# Side chains at the interface of a minibinder and an MmcQ/YjbR protein

The starting design was a 63-residue minibinder that laid two helices and their connecting loop against a bacterial MmcQ/YjbR family DNA-binding protein. All structures and outcomes here were computed rather than measured, so each verdict on binding is a prediction from the score of a modelled interface.

Target sequence: MKSATLRTYALSLPEVTEQPHHHSGSFRVRGKIFVTIPPGQTHIHLFVSEEQREQALAMYPEFTEKLLWGGKVVGLRLALASAPAAVAKQLVRQAWGNKAPKALLASDAGGDW

Starting binder sequence: QRRRRTPREEREFLRNERAFAREQAEARREYLRADRQGRAEVSLEEFERYLGWQWEAFYDYFN

Computed backbone of the complex, before any changes:
């Protein structure tokens, strides 16, 4: 999956903004970062819940791995070239839902969960 | 549950913060080595900005 396609999808989610920088990116929902694109744009970092993280690592070990900060697992690292677009989009939506305030999730009850 | 830390949780936070800071410094050094060898794909400014976003996500996660 290309980073431009991922960027378009992330921006389609409710109340998402991107910090405007050309070779990397951060996506926020009401100020909270839920996805970053590190320099090089070969991978993304997804800040999903612990349950969502463990499920994704079990289901998709071929293109997901742990994201560790100071020895603590804080999310997922996903290889864009290897990930099916539908799976990458699903994980992005999960990260958005993990960081979005509950009021926003309630107003988006018709969303694909 | 409200967002407050016990003294033990605060000590753990500070340890994690220091460890993460060391990782960020290592990443910056690796970038500078690659840049000197002509292998860097982004400018130093863009790389430093990405490190800043990682710090923001760090504080969001631990707060």
């Amino acid at each position: 999956m290309k980073s431009a396609t991922l960027r378009t999808y992330a921006l389609s989610l409710p109340e998402v903004t991107e910090q405007p920088h050309h070779h990397s990116g951060s996506f926020r929902v009401r100020g909270k970062i839920f996805v970053t694109i590190p320099p090089g744009q070969t991978h993304i970092h997804l800040f999903v819940s612990e349950e969502q993280r463990e499920q994704a690592l079990a289901m998709y070990p071929e293109f997901t791995e742990k994201l560790l900060w100071g020895g603590k697992v804080v999310g997922l690292r996903l290889a864009l070239a290897s990930a099916p677009a539908a799976v990458a989009k699903q994980l992005v939506r999960q990260a958005w839902g993990n960081k979005a305030p509950k009021a926003l999730l309630a107003s988006d009850a018709g969303g694909d969960w | 549950q409200r967002r407050r830390r016990t003294p033990r949780e605060e000590r753990e936070f500070l340890r994690n913060e220091r460890a993460f800071a060391r990782e960020q410094a290592e990443a910056r050094r690796e970038y500078l080595r690659a840049d000197r060898q002509g292998r860097a794909e982004v400018s130093l400014e863009e790389f430093e900005r990405y490190l800043g976003w990682q710090w923001e996500a760090f504080y969001d996660y631990f707060n």

Binder helix 1 rested on the target's W69 and G70, where a strand runs into a turn. The connecting loop lay by the target's H23 and P39. Helix 2 ran from the target's histidine cluster, H21 to H23, across the strands bearing R28 and I33, and on to W69, K72 and V74. Each new design was made from the best design so far and compared with it.

## Helix 2 across the target's strands

The first mutation, F58->V, replaced a helix 2 ring that lay against the target's W69. The prediction was essentially unchanged, and F58 stayed. Valine still touched W69 and also reached target V74, while neighbouring contacts were both gained and lost, suggesting that this position did not require an aromatic ring.

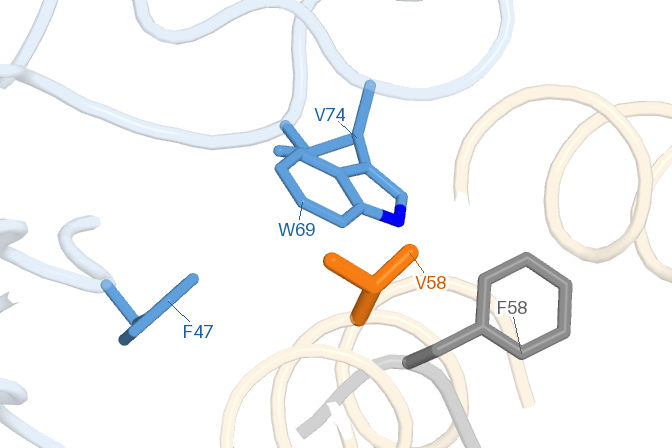
F58->V near target F47, W69 and V74, with the old side chain in gray, the new one in orange and target residues in blue. Dashes in these pictures mark polar contacts in a single prediction; the text follows the consensus of the predictions, so the two can differ.

Y50->W and Q54->T came together on helix 2. Y50 had rested on the target's P38 and P39 and hydrogen bonded to its H45, while Q54 leaned on its W69. The pair came out level with the start and was dropped. Tryptophan covered target T36, P38, P39 and H45 without the hydrogen bond, and threonine still met W69. Opposing effects could have cancelled.

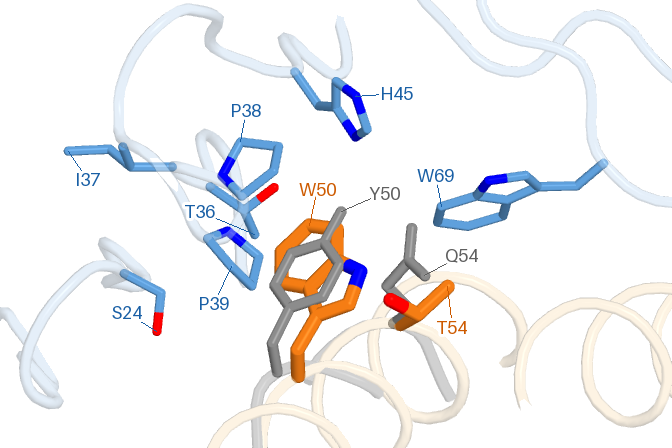
Y50->W and Q54->T with target S24, T36, I37, P38, P39, H45 and W69.

Early in helix 2, E46->L removed a glutamate that touched and hydrogen bonded to the target's H23. The score hardly moved, so E46 remained. Leucine only grazed target H22, H23 and S24. The lost hydrogen bond may have been worth little, as is common where water competes for the same groups.

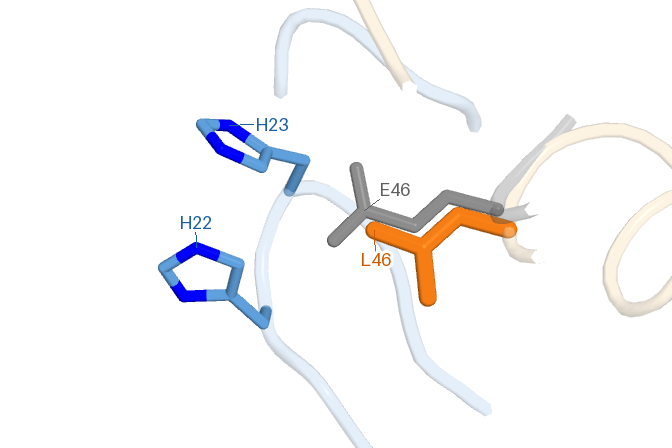
E46->L beside target H22 and H23.

W53->T put a small residue in the middle of helix 2, where tryptophan had spread over the target's Q19, H21, S24, G25 and S26. The modelled interface improved, and T53 was carried forward. Threonine made only glancing contact with target S26, I33 and T36. Binder E46 gained a hydrogen bond to target S24, while Y50 lost its bond to H45. The contacts do not readily explain the gain, though the bulky ring may have hindered the helix from settling.

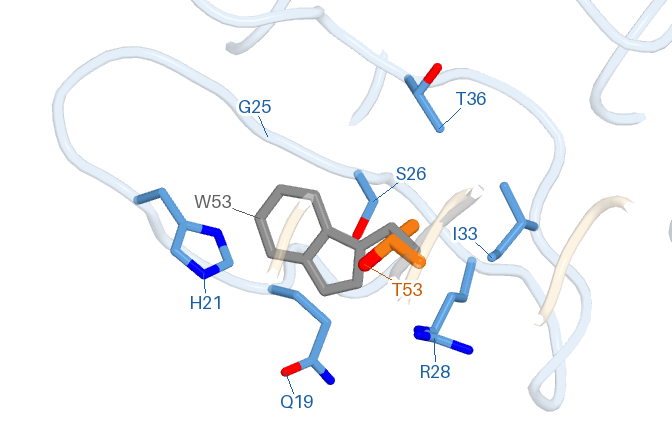
W53->T among target Q19, H21, G25, S26, R28, I33 and T36.

## The connecting loop and the flanks of helix 2

In the binder's loop, V42->I lengthened a side chain that sat against the target's H23 and P39. This design was superior by the score and became the best design so far. Isoleucine kept the same partners, perhaps filling the space between them more fully. Hydrogen bonds also appeared from binder N16 to the target's G70 backbone and from binder R49 to target H21.

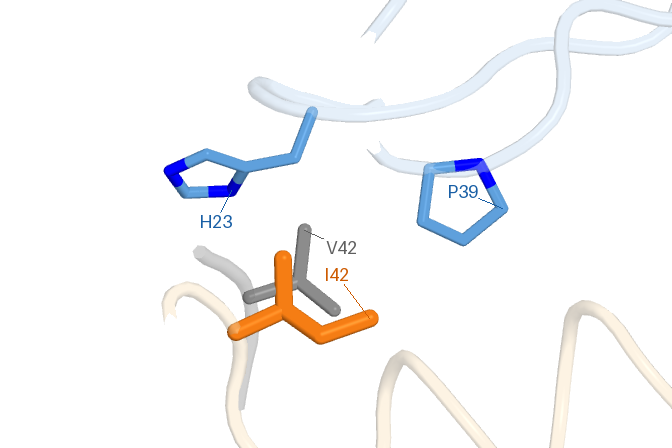
V42->I next to target H23 and P39.

Near the end of helix 2, Y61->F took the hydroxyl off a ring lying on the target's K72 and V74. It came out ahead in the prediction and was kept. Phenylalanine held both contacts, and neighbouring D60 gained packing against target K32 and a salt bridge to target K99. A plain ring probably suited the valine and the hydrocarbon part of the lysine, although the benefit could also have come through D60.

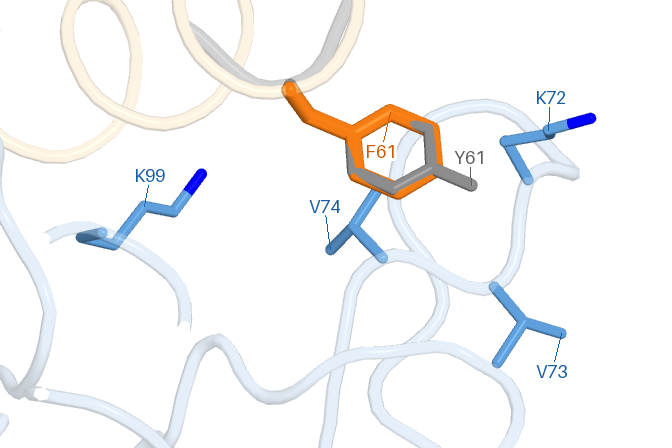
Y61->F with target K72, V73, V74 and K99.

Y50->W was then made alone, at a point when the tyrosine's contacts were the target's P38 and P39. The modelled interface deteriorated, and tyrosine stayed. The larger ring added target T36 and I37, but the binder lost hydrogen bonds from N16 to the G70 backbone and from E46 to the H23 backbone, along with a salt bridge from D60 to K32. Accommodating tryptophan may have shifted the whole binder. Its earlier neutral showing had come alongside Q54->T and in a different background.

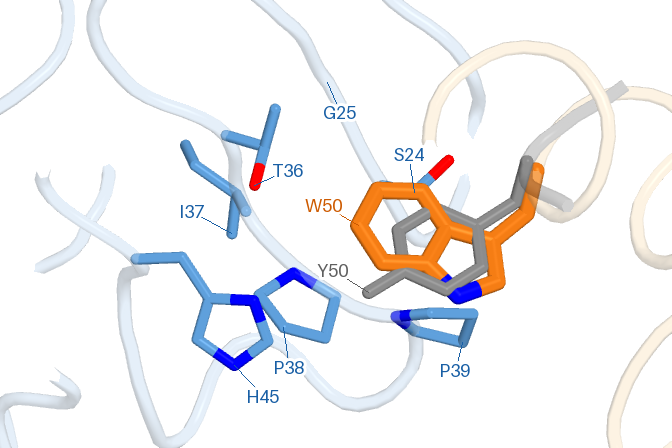
Y50->W among target S24, G25, T36, I37, P38, P39 and H45.

Back in the loop, E41->Q neutralized a residue that only brushed the target's H23. The two designs scored about alike, and the mutation was not kept. Glutamine was just as peripheral, so the charge here probably mattered little. Binder D60 lost its packing on target K32 without evident cost.

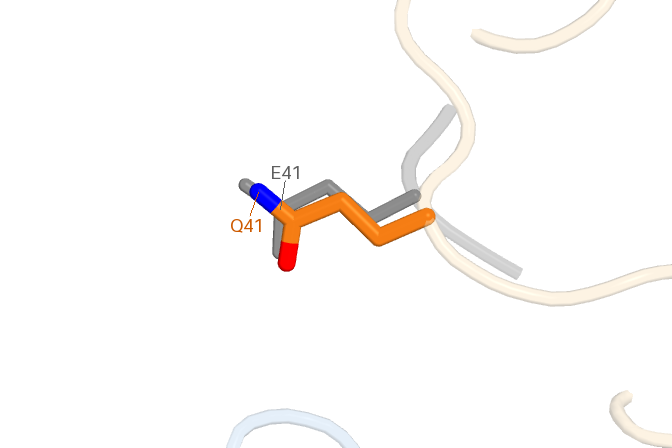
E41->Q in the binder's loop, with no target residue near enough to be drawn.

## The basic patch, the loop and the W69 turn

E56->R reversed the charge of a helix 2 residue that formed a salt bridge with the target's R28 and lay against its I33. The design fell far behind in the prediction and was discarded. Arginine still touched I33 and hydrogen bonded to the target's G31 backbone, but it placed a positive charge beside R28. Binder D60 also lost its salt bridges to K32 and K99. Repulsion from this basic patch was the likely cause.

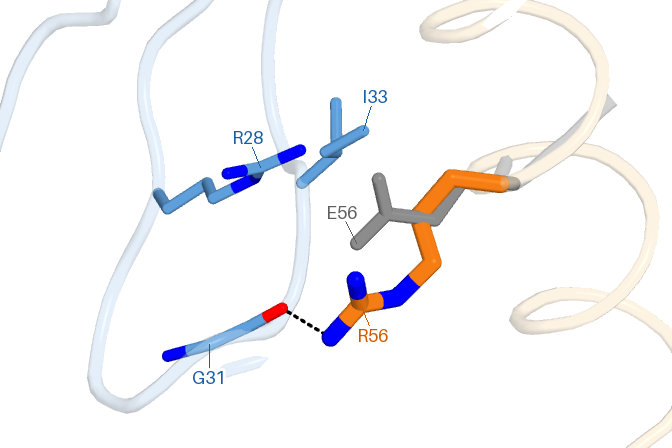
E56->R facing target R28, G31 and I33.

E41->T put a shorter, branched side chain at the loop position that skimmed the target's H23. The modelled interface was no better or worse, and E41 was retained. Threonine likewise made little contact. Binder D60 lost its packing on K32 and its bridge to K99, which suggests that those particular contacts were dispensable.

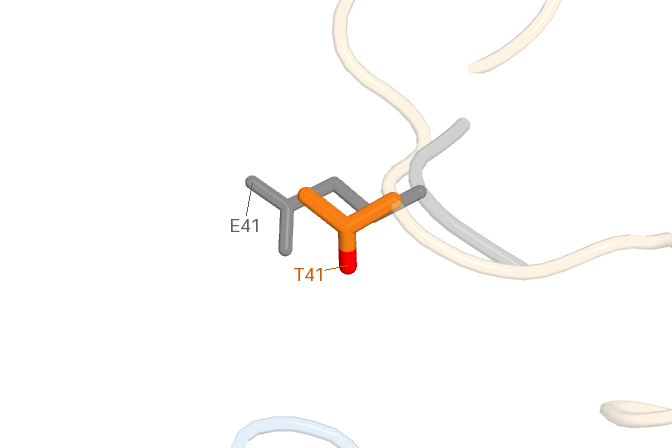
E41->T, with no target residue close enough to show.

On helix 1, F20->Y added a hydroxyl to the ring that met the target's W69. The result was far inferior by the score, so F20 stayed. Tyrosine still touched W69, but the hydrogen bonds from binder N16 and E46 to the target backbone disappeared, as did D60's packing on K32. The hydroxyl may have been costly to bury without a partner, though the contacts alone do not account for so large a drop.

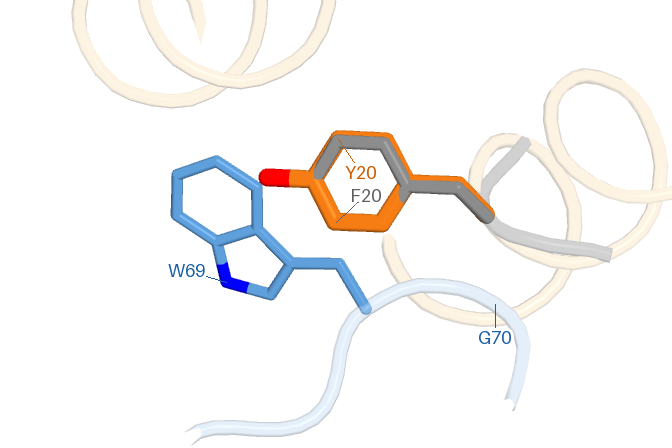
F20->Y beside target W69 and G70.

E56->Q swapped the glutamate that paired with target R28 and touched I33 for an amide of similar size. The prediction held steady, and E56 remained. Glutamine kept the I33 contact without the salt bridge, while binder D60 traded its K99 bridge for a hydrogen bond to the I33 backbone. Taken with the arginine result, this suggests that avoiding a long, positive side chain here mattered more than supplying a negative one.

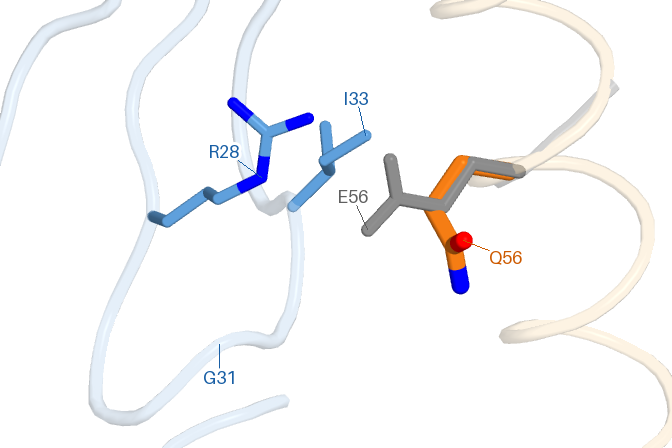
E56->Q with target R28, G31 and I33.

E23->R replaced the helix 1 glutamate that hydrogen bonded to the backbone of the target's G70. The modelled interface deteriorated sharply, and the mutation was rejected. Arginine found no lasting partner, binder N16 lost its own bond to G70, and D60 no longer packed against K32. A carboxylate can accept a hydrogen bond from a backbone NH and an arginine side chain cannot, so helix 1 probably lost an anchor on the turn.

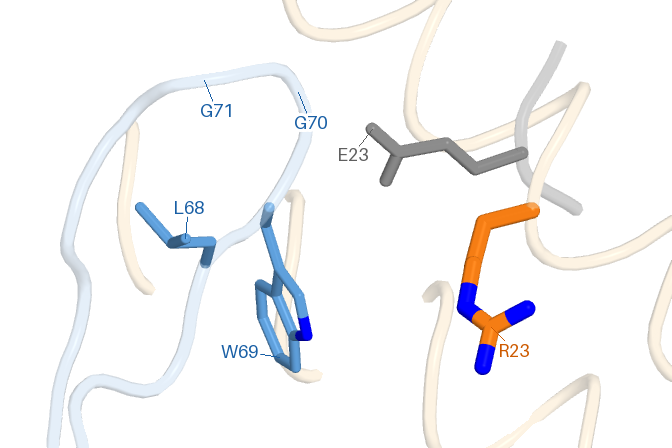
E23->R near target L68, W69, G70 and G71.

On helix 2, D60->V exchanged an aspartate that lay against the target's K32 and formed salt bridges with K32 and K99. This design came out far behind, leaving D60 in place. Its placement on the target was too uncertain for new contacts to be described. Plausibly, valine left the lysines without a nearby countercharge, and its branching may also have strained the helix.

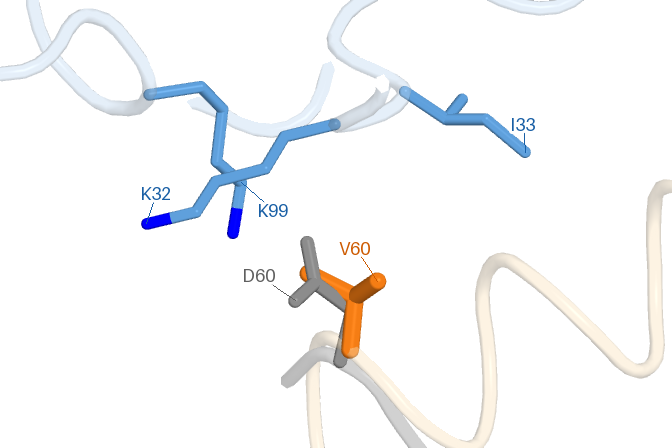
D60->V with target K32, I33 and K99.

## Packing around W69 and the proline pair

N16->V and Y50->F were made together, one on each helix. N16 had hydrogen bonded to the target's G70 backbone, and Y50 had rested on its P38 and P39. The pair was superior by the score, and both mutations entered the best design so far. Valine packed against target G70 and K72, while phenylalanine kept the proline contacts. Each change removed a polar group that may have been costly to take out of water, but neither was tested alone, so the credit cannot be assigned.

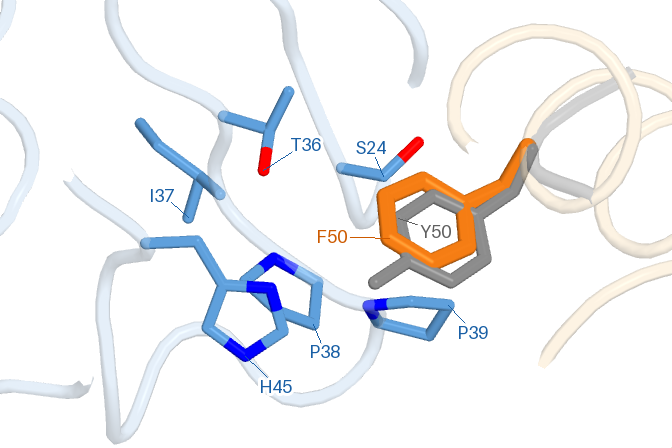
Y50->F among target S24, T36, I37, P38, P39 and H45.

F20->M substituted a flexible chain for the helix 1 ring touching the target's W69. It came out behind in the prediction, and F20 was again retained. Methionine still reached W69, and contacts elsewhere did not change. Since tyrosine had also done poorly, the site seemed to favor a side chain that was both aromatic and free of polar groups.

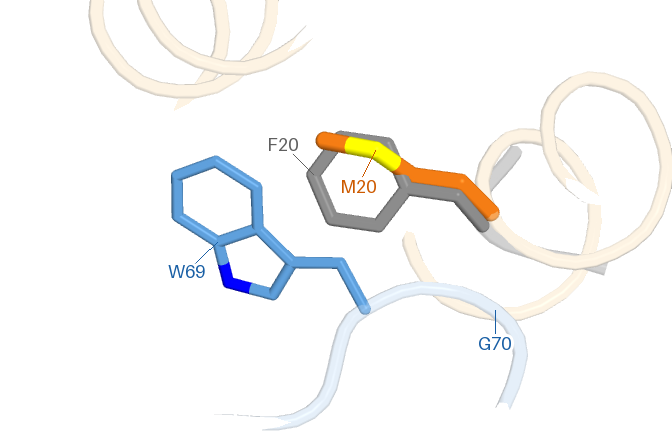
F20->M next to target W69 and G70.

Q54->S shortened the helix 2 residue that leaned on the target's W69. By the score this design was far inferior, and it was set aside. Serine scarcely reached the tryptophan, with no other contacts changing. Glutamine's methylene groups had probably supplied useful packing, a role easily overlooked in a polar residue.

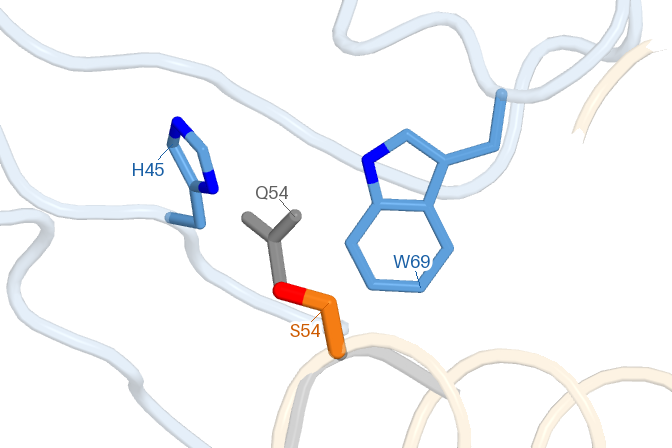
Q54->S near target H45 and W69.

Q54->V replaced the same glutamine against target W69 with a branched, nonpolar residue. The modelled interface deteriorated, though less than with serine, and Q54 stayed. Valine maintained the W69 contact and binder F50 spread onto target S24, T36 and I37, but E46 lost its hydrogen bonds to H23. Reaching W69 seemed to limit the damage, consistent with threonine having been tolerated alongside Y50->W, while glutamine's length may have allowed a better seating of the helix.

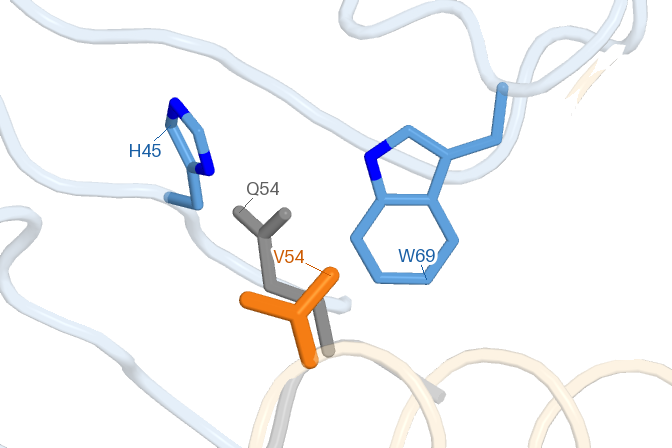
Q54->V with target H45 and W69.

## What this target wants from a binder

The best design overall carried N16->V, V42->I, Y50->F, W53->T and Y61->F. It came out far ahead of the start, with a confidently predicted interface.

Final binder sequence: QRRRRTPREEREFLRVERAFAREQAEARREYLRADRQGRAEISLEEFERFLGTQWEAFYDFFN

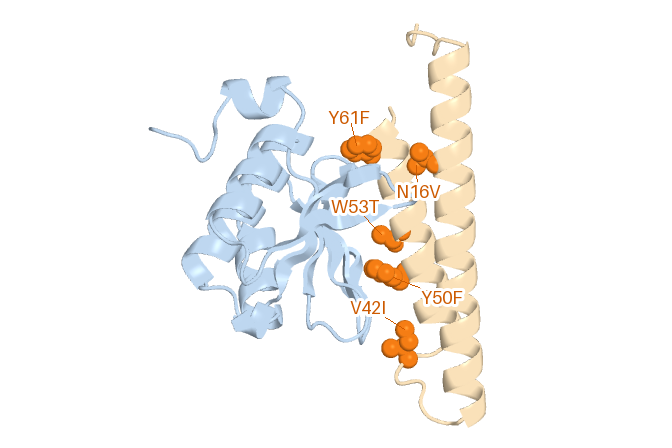
The whole final complex, with the target in pale blue, the binder in pale orange and side chains that differ from the start as orange spheres.

The predictions favor a close fit around the target's W69 and G70. On the binder, that means phenylalanine at 20 in preference to tyrosine or methionine, glutamine at 54 in preference to serine or valine, and a hydrogen bond acceptor such as glutamate at 23. Facing the target's basic patch of R28, K32 and K99, they favor aspartate at binder position 60 and either glutamate or glutamine at 56.

Around those anchors, the models prefer nonpolar packing: isoleucine at 42 against the target's H23 and P39, phenylalanine at 61 against its K72 and V74, and valine at 16 with phenylalanine at 50, which were supported only as a pair. Binder position 53 did better with a small threonine than with tryptophan, while 41, 46 and 58 tolerated the substitutions tried.

The predictions argue most strongly against arginine at 23 or 56, valine at 60, a ring hydroxyl at 20 and a side chain as short as serine at 54. They also discourage bulk for its own sake, since tryptophan at 50 or 53 touched more of the target without improving predicted binding.